The binder covered a patch of strand, helix and loop on a cyanobacterial 2Fe-2S ferredoxin, where nonpolar side chains lay among charged ones. It was a nanobody, and its starting pose met this surface with all three CDR loops and part of the framework.

Target sequence: MPEIEGDRTNSDPQPPCILVCQYQSCLRNGAAEVLEAFEAAAVPGITVQASGCQGQCSIGPTVRITPEEIWYCRVKPTDVQLIVEQHLQGGKPVDALLNPRIHVRFYY

Starting nanobody: EVQLVESGGGLVQAGGSLRLSCAASGSTSGIYIEGWYRQAPGKQRVVVASIMNYGYTYYSNSVKGRFTISRDNAKNTVYLQMNSLKPEDTAVYYCWLAAKGLKQYWGQGTQVTVSS

This is the structural model for those sequences.
């Protein structure tokens, strides 16, 4: 029977997106500049969007990478190049920025 | 290129358990996150659980405490242990992973049906 297009894993119903929270306390902590830095990096294959409150503003600026659901916290504009180079291009999430309330290191 | 082979789906009664497996083969260097999504009839595909470097995990609220994701690096296989299954867990479950360069790969899906 026919093979799937390319290989069987080539279907992607959720294109990659960087969501940068622009709600109140994230903005007070520099989230506009974080958004601008991601936009300027212009990473091929991923879009950058502003988001509203994602429930994590107390440790903002919050950056959420979808569909991966990798949540970064306390992101500064100076962290953006590290996220782009190490994570988005290099495939190594930035452990120091992971939101510890979302990502639990310990598992069974 | 990465190939994903899913197994472990099936029919189970509410309260029961299933273990899904997803074996990855091919060019598996550069994978940094793997996980499971599900799609119930008439609904959008949504995240269930994922696992990344050093065992960092993510669970959707609907499965926390009932499902456990784990990885066997020697076999390049990710498991989803599903306990205390409910009829609302009925869905096609898709293995998924992301690799450097924003490359994503999806399995073909395995049906899980939980009868009341």
């Amino acid at each position: 029977m026919p093979e799937i297009e390319g290989d069987r894993t080539n279907s992607d119903p959720q294109p990659p997106c960087i969501l940068v929270c622009q709600y109140q306390s994230c903005l007070r902590n520099g989230a506009a500049e974080v958004l601008e830095a991601f936009e300027a990096a212009a990473v091929p294959g991923i879009t950058v969007q502003a988001s509203g409150c994602q429930g994590q503003c107390s440790i903002g600026p919050t950056v959420r990478i979808t569909p991966e659901e990798i949540w970064y916290c306390r992101v500064k504009p100076t962290d953006v190049q590290l996220i782009v180079e190490q994570h988005l291009q290099g495939g190594k999430p930035v452990d120091a920025l992971l939101n510890p309330r979302i990502h639990v290191r310990f598992y069974y | 290129e990465v190939q994903l082979v899913e197994s472990g789906g099936g029919l189970v009664q509410a309260g029961g358990s299933l273990r899904l497996s997803c074996a990855a083969s091919g060019s598996t260097s550069g994978i940094y996150i793997e996980g499971w999504y599900r799609q119930a009839p008439g609904k959008q595909r949504v995240v269930v659980a994922s696992i990344m470097n050093y065992g960092y995990t993510y669970y959707s609220n609907s499965v926390k405490g009932r499902f456990t994701i784990s990885r066997d690096n020697a076999k390049n296989t990710v498991y989803l242990q599903m306990n205390s299954l409910k009829p609302e867990d009925t869905a096609v479950y898709y293995c998924w992973l992301a690799a450097k360069g924003l490359k994503q790969y999806w399995g073909q899906g395995t049906q899980v049906t939980v009868s009341s």

Structures and changes in binding alike came from computation, with nothing tested at the bench. Numbering runs sequentially along each chain, without an antibody scheme. At each step a script mutated the nanobody, and the variant was compared with the best design so far, called the reference.

## Step 1: T57N+W96A

In CDR2, Thr57 hydrogen-bonded to target His103 and Val104; in CDR3, Trp96 rested against target Pro67 and Glu68. The variant ranked far worse and could not be placed reliably. Losing the large indole may have cost packing, although Asn57 could also have been responsible.

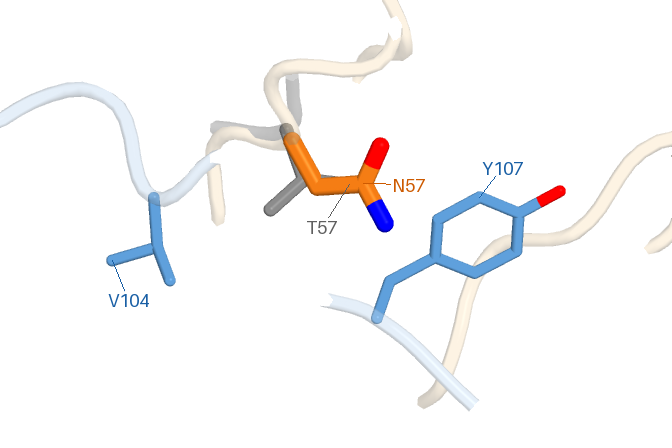
T57N laid onto the reference pose near target Val104 and Tyr107, with the old side chain gray, the new one orange and target residues blue. Throughout, dashed lines are the polar contacts of just the one model drawn; the text follows the consensus of the predictions, so the two can differ.

## Step 2: Y32N+I33M

Both CDR1 residues touched target Glu68 and Ile70. Tyr32 also hydrogen-bonded to that glutamate and reached target His87, Gly91 and Pro93. Computed binding went up sharply, and this variant became the reference.

In a shifted pose, Asn32 met target Lys92, Met33 lay against target Ile70 and Pro93, and binder Gly101 gained a backbone hydrogen bond with target Gln89. A smaller residue beside a flexible, nonpolar one may have let the loop settle better, but their contributions were not separated.

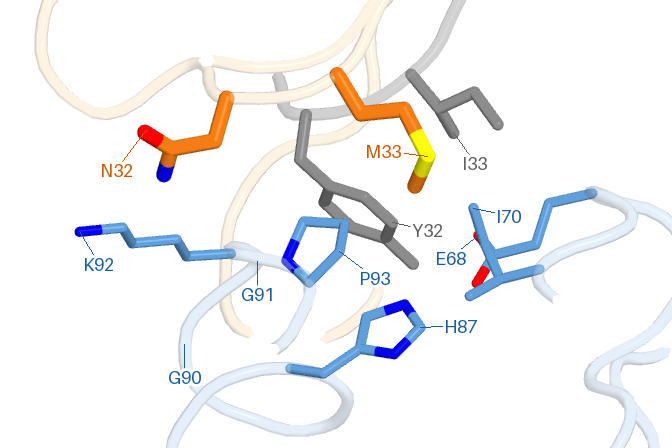
Y32N+I33M with target Glu68, Ile70, Lys92 and Pro93.

## Step 3: M52A+T57I

Met52 of CDR2 contacted target Ile70, Pro93, Leu98 and His103, while Thr57 bonded to target His103 and Val104. The pair was computed to be strongly unfavorable, and no dependable pose emerged. Alanine offers little nonpolar surface and isoleucine lacks threonine's hydroxyl, so either could have loosened the fit.

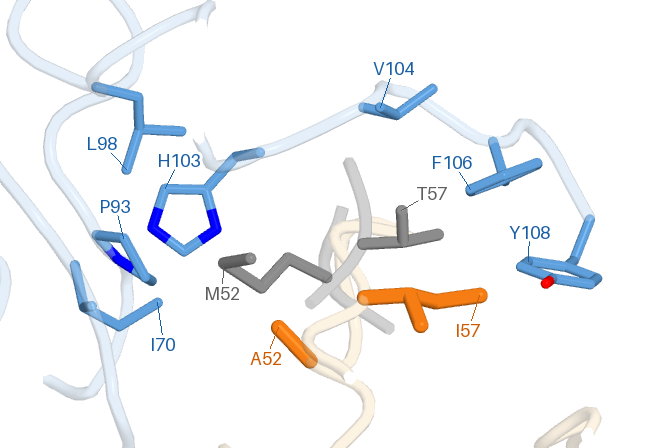
M52A+T57I among target Ile70, Pro93, Leu98, His103 and Val104.

## Step 4: G55E+A99L

Gly55 in CDR2 shared a backbone hydrogen bond with target Phe106, and Ala99 in CDR3 only grazed target Gly91. The variant was predicted to bind more tightly, and both mutations were carried forward.

Glu55 kept the backbone bond and formed a salt bridge with target Arg105, despite lying near the target's acidic Asp95. Leu99 made no lasting contact. Binder Asn32 gained a hydrogen bond to target Gly91, and binder Asn53 to target Lys92 and Pro93, while binder Tyr54, Lys100 and Gly101 lost contacts. The new polar interactions plausibly outweighed the losses, though an indirect effect of Leu99 remained possible.

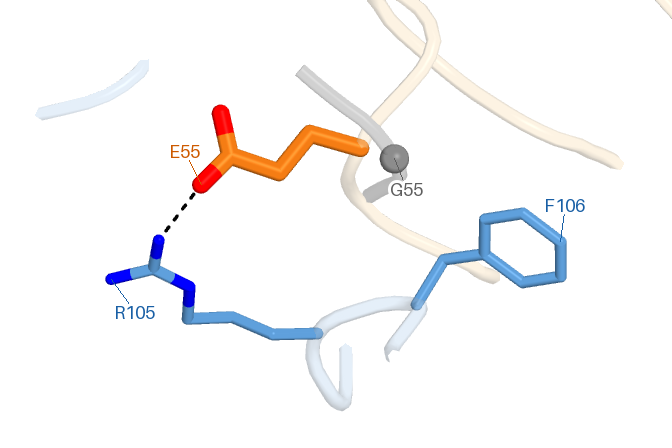
G55E beside target Arg105 and Phe106.

## Step 5: N53H+Y58H

In CDR2, Asn53 hydrogen-bonded to target Lys92, Asp95 and the Pro93 backbone, and Tyr58 leaned on target Glu69, Ile102 and His103. Computed binding fell steeply, leaving the pose uncertain. Histidine may have matched neither the amide's bonding geometry nor tyrosine's broad surface.

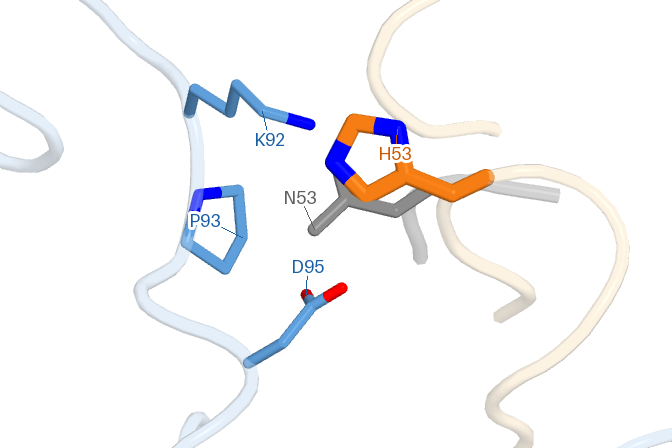
N53H overlaid on the reference pose near target Lys92, Pro93 and Asp95.

## Step 6: N32Y+G101F

Asn32 touched target Lys92 and bonded to the target's Gly91 backbone; Gly101 in CDR3 made a backbone bond with target Gly90. This design ranked far below the reference.

The pose moved. Tyr32 regained its hydrogen bond to target Glu68, and the Phe101 backbone paired with target Gln89. Binder Met33 lost target Pro93, and binder Asn53 lost its bonds to target Lys92 and Pro93, suggesting that added bulk at one or both sites displaced useful contacts.

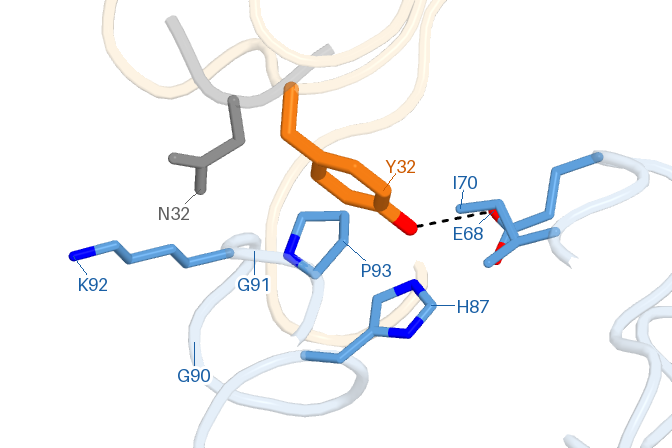
N32Y with target Glu68, His87, Gly91 and Pro93.

## Step 7: Y58I+L102D

Tyr58 lay against target Glu69, Ile102 and His103, and the binder's Leu102, in CDR3, against target Gln89. The mutations were expected to reduce affinity greatly, and the placement was unreliable. Losing the aromatic face, or bringing a charge to a leucine's contact, could have been costly.

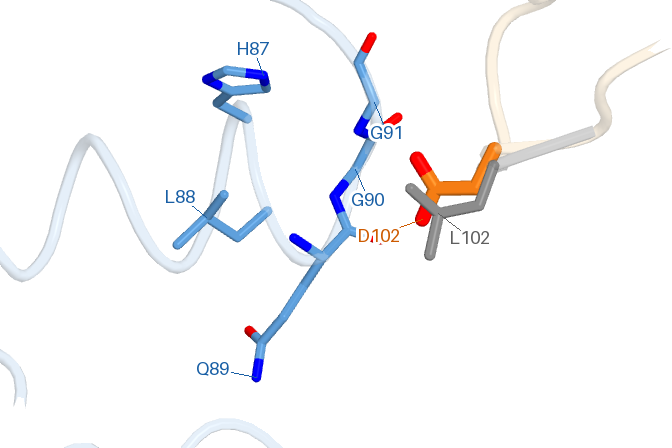
L102D superimposed on the reference pose near target Leu88, Gln89 and Gly90.

## Step 8: N53R+Y58R

Asn53 bonded to target Lys92, Pro93 and Asp95, while Tyr58 covered the patch around target Ile102. Predicted binding was much weaker, with no trustworthy pose. Long, positive arginines may have crowded these sites, and Arg53 could have been repelled by target Lys92.

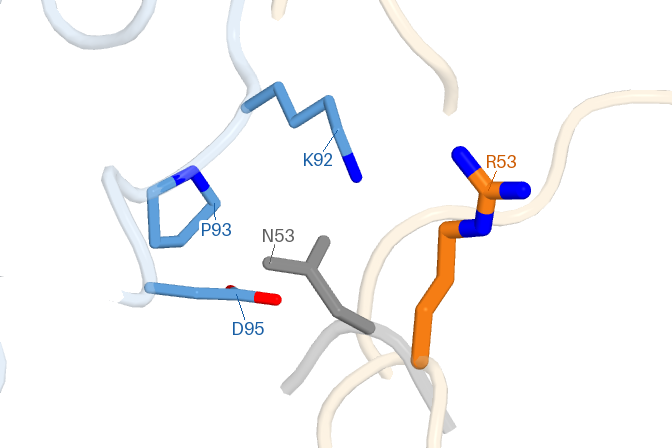
N53R laid onto the reference pose by target Lys92, Pro93 and Asp95.

## Step 9: Y56L+Y58N

Tyr56 in CDR2 contacted target Asp95, Leu98 and Arg105; Tyr58 contacted target Glu69, Ile102 and His103. The substitutions were computed to be highly unfavorable. No clear pose remained, perhaps because smaller side chains could not replace the flat rings.

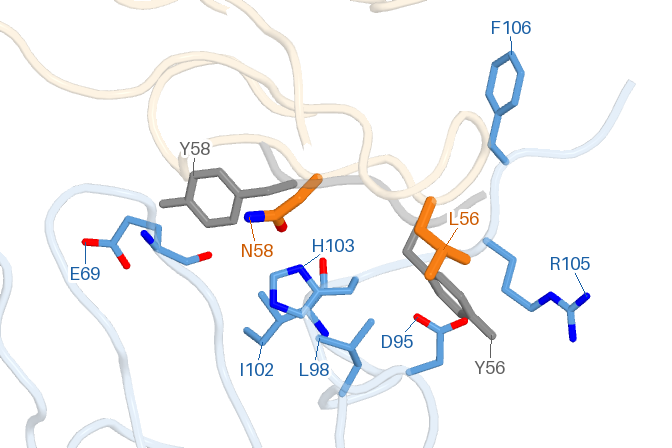
Y56L+Y58N on the reference pose, with target Glu69, Leu98, Ile102 and Arg105.

## Step 10: Y56H+Y58K

The same tyrosines sat against target Leu98 and Ile102, respectively. Computed binding went far down, and the new contacts could not be established. Histidine kept a ring and lysine a long chain, but both were probably poorer partners for these nonpolar residues.

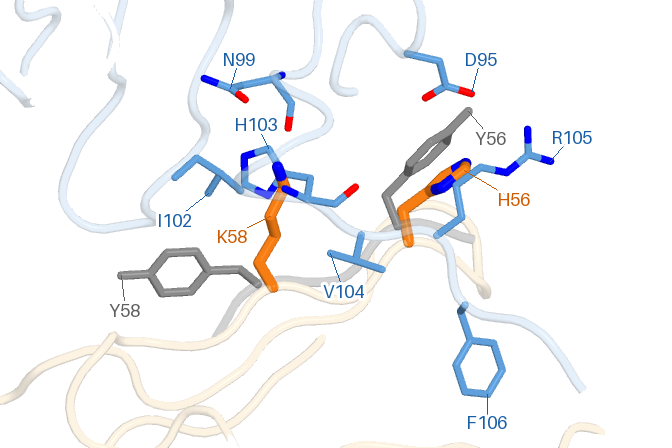
Y56H+Y58K overlaid on the reference pose near target Asp95, Ile102, His103 and Arg105.

## Step 11: N53G+G101S

Asn53 bonded to target Lys92, Pro93 and Asp95, and Gly101 to the backbone of target Gly90. The variant ranked much worse and had no reliable placement. Glycine removed the bonding amide, while serine may have restricted the CDR3 backbone.

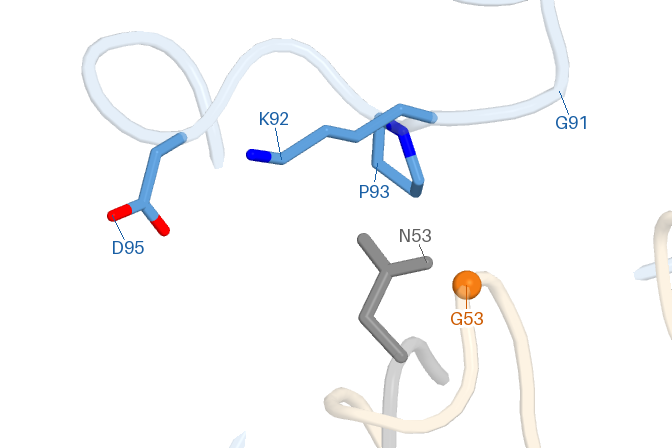
N53G beside target Gly91, Lys92, Pro93 and Asp95.

## Step 12: Y58N+L102A

Binder Tyr58 met target Glu69, Ile102 and His103, and binder Leu102 met target Gln89. A large loss of affinity was expected, and the pose was unresolved. Both replacements were smaller, so reduced packing was a plausible cause.

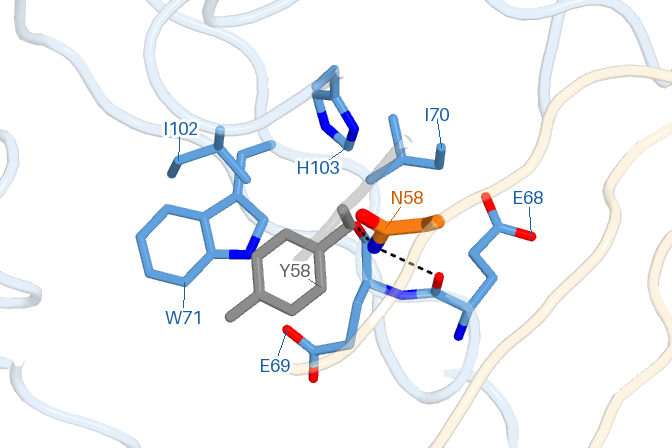
Y58N with target Glu69, Trp71, Ile102 and His103.

## Step 13: E55D+Y58K

Glu55 formed the salt bridge with target Arg105, and Tyr58 rested by target Ile102. The design was predicted to bind far more weakly, in no well-defined pose. Aspartate kept the charge with less reach, but its effect could not be separated from the loss of tyrosine.

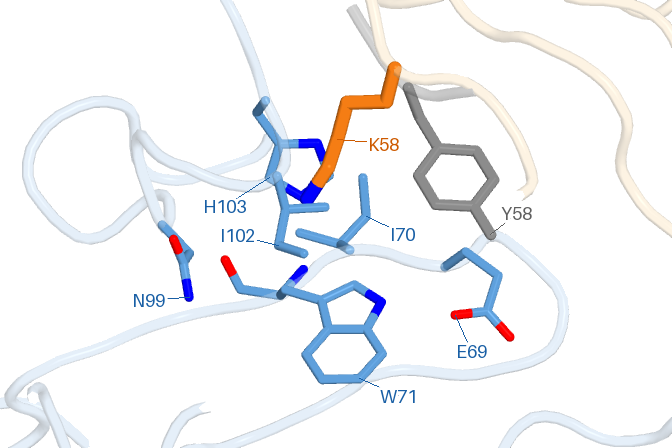
Y58K superimposed on the reference pose near target Glu69, Ile102 and His103.

## Step 14: M33I+E55G

Met33 touched target Glu68, Ile70 and Pro93; Glu55 engaged target Arg105 and Phe106. Restoring the starting residues was computed to be very unfavorable and left the placement in doubt. Isoleucine's shorter reach or the missing salt bridge may have been responsible.

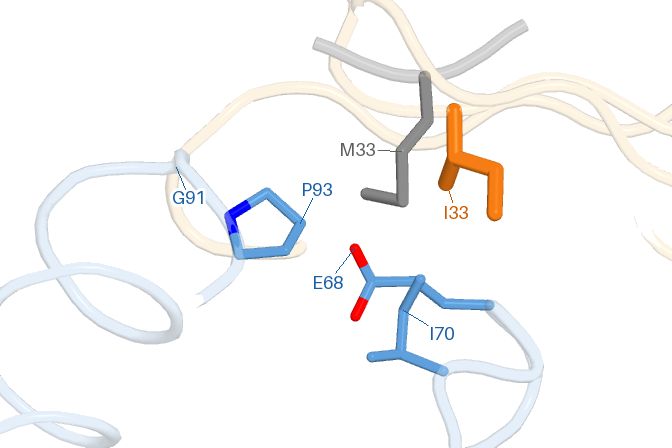
M33I among target Glu68, Ile70, Gly91 and Pro93.

## Step 15: M52Y+T57I

Met52 lay against target Ile70, Pro93 and His103. Thr57 bonded to target His103 and Val104 and touched target Phe106. The variant ranked far worse.

Tyr52 hydrogen-bonded to target Pro93 and Asp95 but no longer met target Ile70, and binder Asn53 lost its bonds to target Lys92 and Pro93. Ile57 kept the backbone pairing with target Val104 but lost threonine's other hydrogen bonds. The new bonds apparently did not repay those given up.

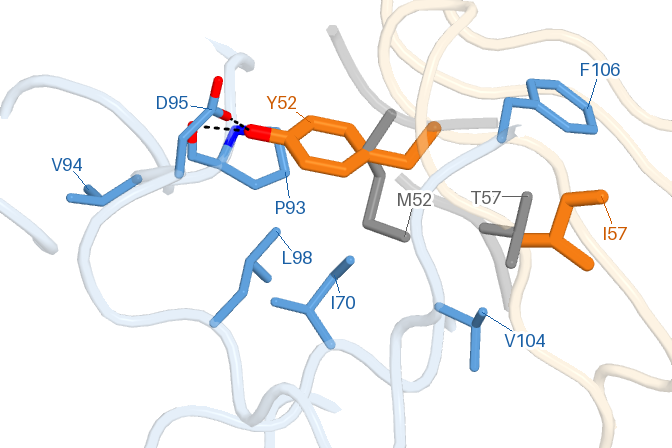
M52Y+T57I with target Ile70, Pro93, Asp95, Val104 and Phe106.

## Step 16: E55G+T57I

Glu55 and Thr57 held the target loop from His103 to Phe106. Computed binding dropped greatly, with no credible pose. Both mutations removed polar side-chain groups, which suggested that backbone pairing alone might not secure this loop.

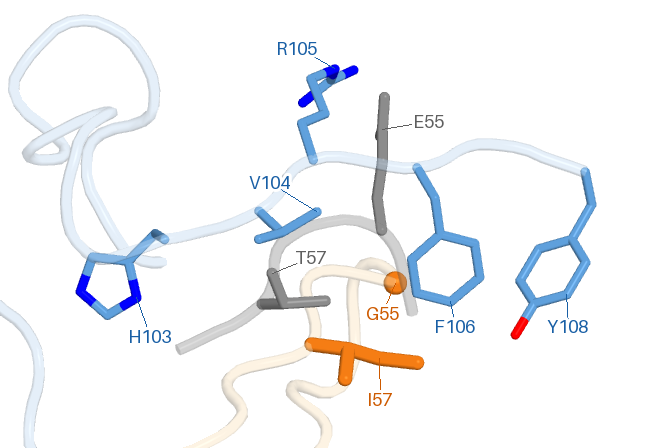
E55G+T57I along target His103, Val104, Arg105 and Phe106.

## Step 17: Y54D+Y58N

Tyr54 of CDR2 only brushed target Phe106, whereas Tyr58 met target Glu69, Ile102 and His103. The pair was expected to reduce affinity severely, and its placement was uncertain. This fitted the earlier Tyr58 replacements, though the added charge might also have mattered.

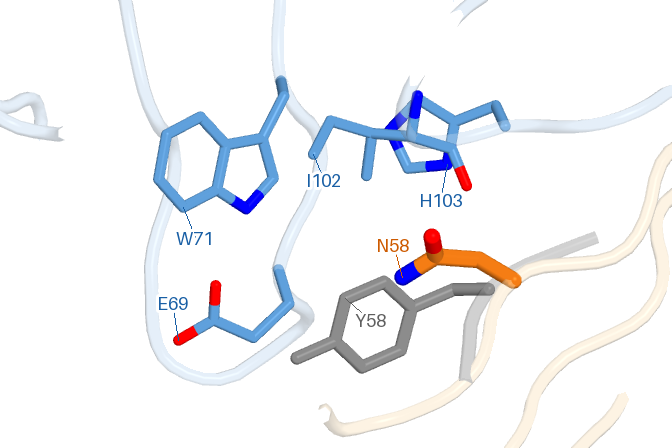
Y58N laid onto the reference pose by target Glu69, Trp71, Ile102 and His103.

## Step 18: N32D+Y56F

Asn32 bonded to the backbone of target Gly91, and Tyr56 touched target Asp95, Leu98 and Arg105. These small chemical changes gave much weaker predicted binding and no dependable pose. Aspartate cannot donate an amide's hydrogen bond, a possible cause; the contacts showed no specific role for the tyrosine hydroxyl.

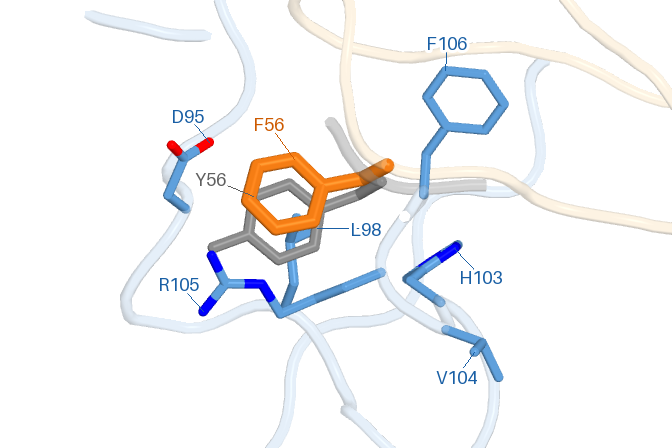
Y56F overlaid on the reference pose near target Asp95, Leu98 and Arg105.

## Step 19: M33I+N53R

Met33 and Asn53 both met target Pro93, one through packing and the other through a hydrogen bond. The variant ranked much worse and could not be positioned with confidence. A branched isoleucine or a bulky arginine may have disturbed this shared site.

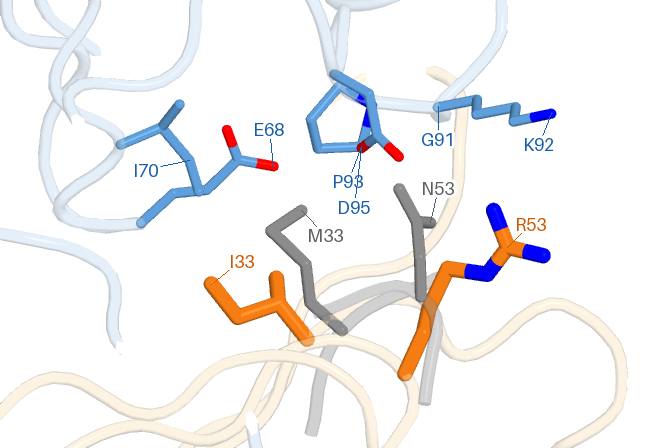
M33I+N53R with target Ile70, Lys92, Pro93 and Asp95.

## What the predictions favored

The best design came from step 4 and carried Y32N+I33M+G55E+A99L. It ranked far better than the start, with a confidently predicted interface.

Final nanobody: EVQLVESGGGLVQAGGSLRLSCAASGSTSGINMEGWYRQAPGKQRVVVASIMNYEYTYYSNSVKGRFTISRDNAKNTVYLQMNSLKPEDTAVYYCWLALKGLKQYWGQGTQVTVSS

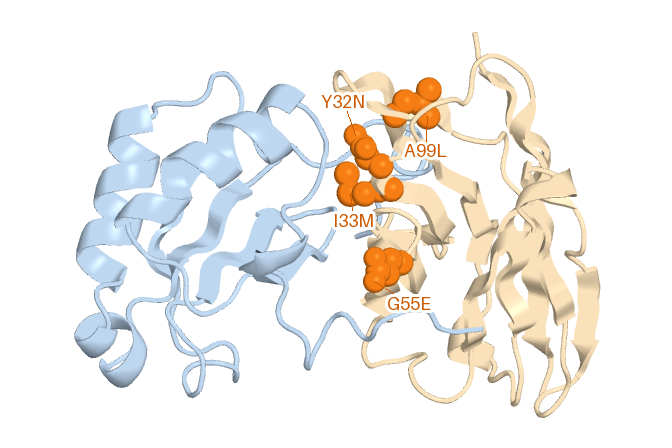
The whole final complex, target pale blue and binder pale orange, with side chains that differ from the start as orange spheres.

CDR2 carried much of the modelled interface. The predictions favored flexible, nonpolar Met52 against target Ile70 and Pro93, and the compact amide of Asn53 among target Lys92, Pro93 and Asp95. They also favored acidic Glu55 opposite target Arg105, the Thr57 hydroxyl at the target's Val104 backbone, and tyrosines at 56 and 58 over target Leu98 and Ile102. In CDR1 they preferred small, neutral Asn32 with flexible Met33, while in CDR3 Gly101 and Leu102 met target Gly90 and Gln89.

The predictions argued against replacing Tyr58, shrinking or enlarging the residues at 52 and 53, placing bulk or negative charge at 32, and stripping the polar groups from 55 and 57. Because every mutation was tried with a partner, these preferences for individual positions remain inferences.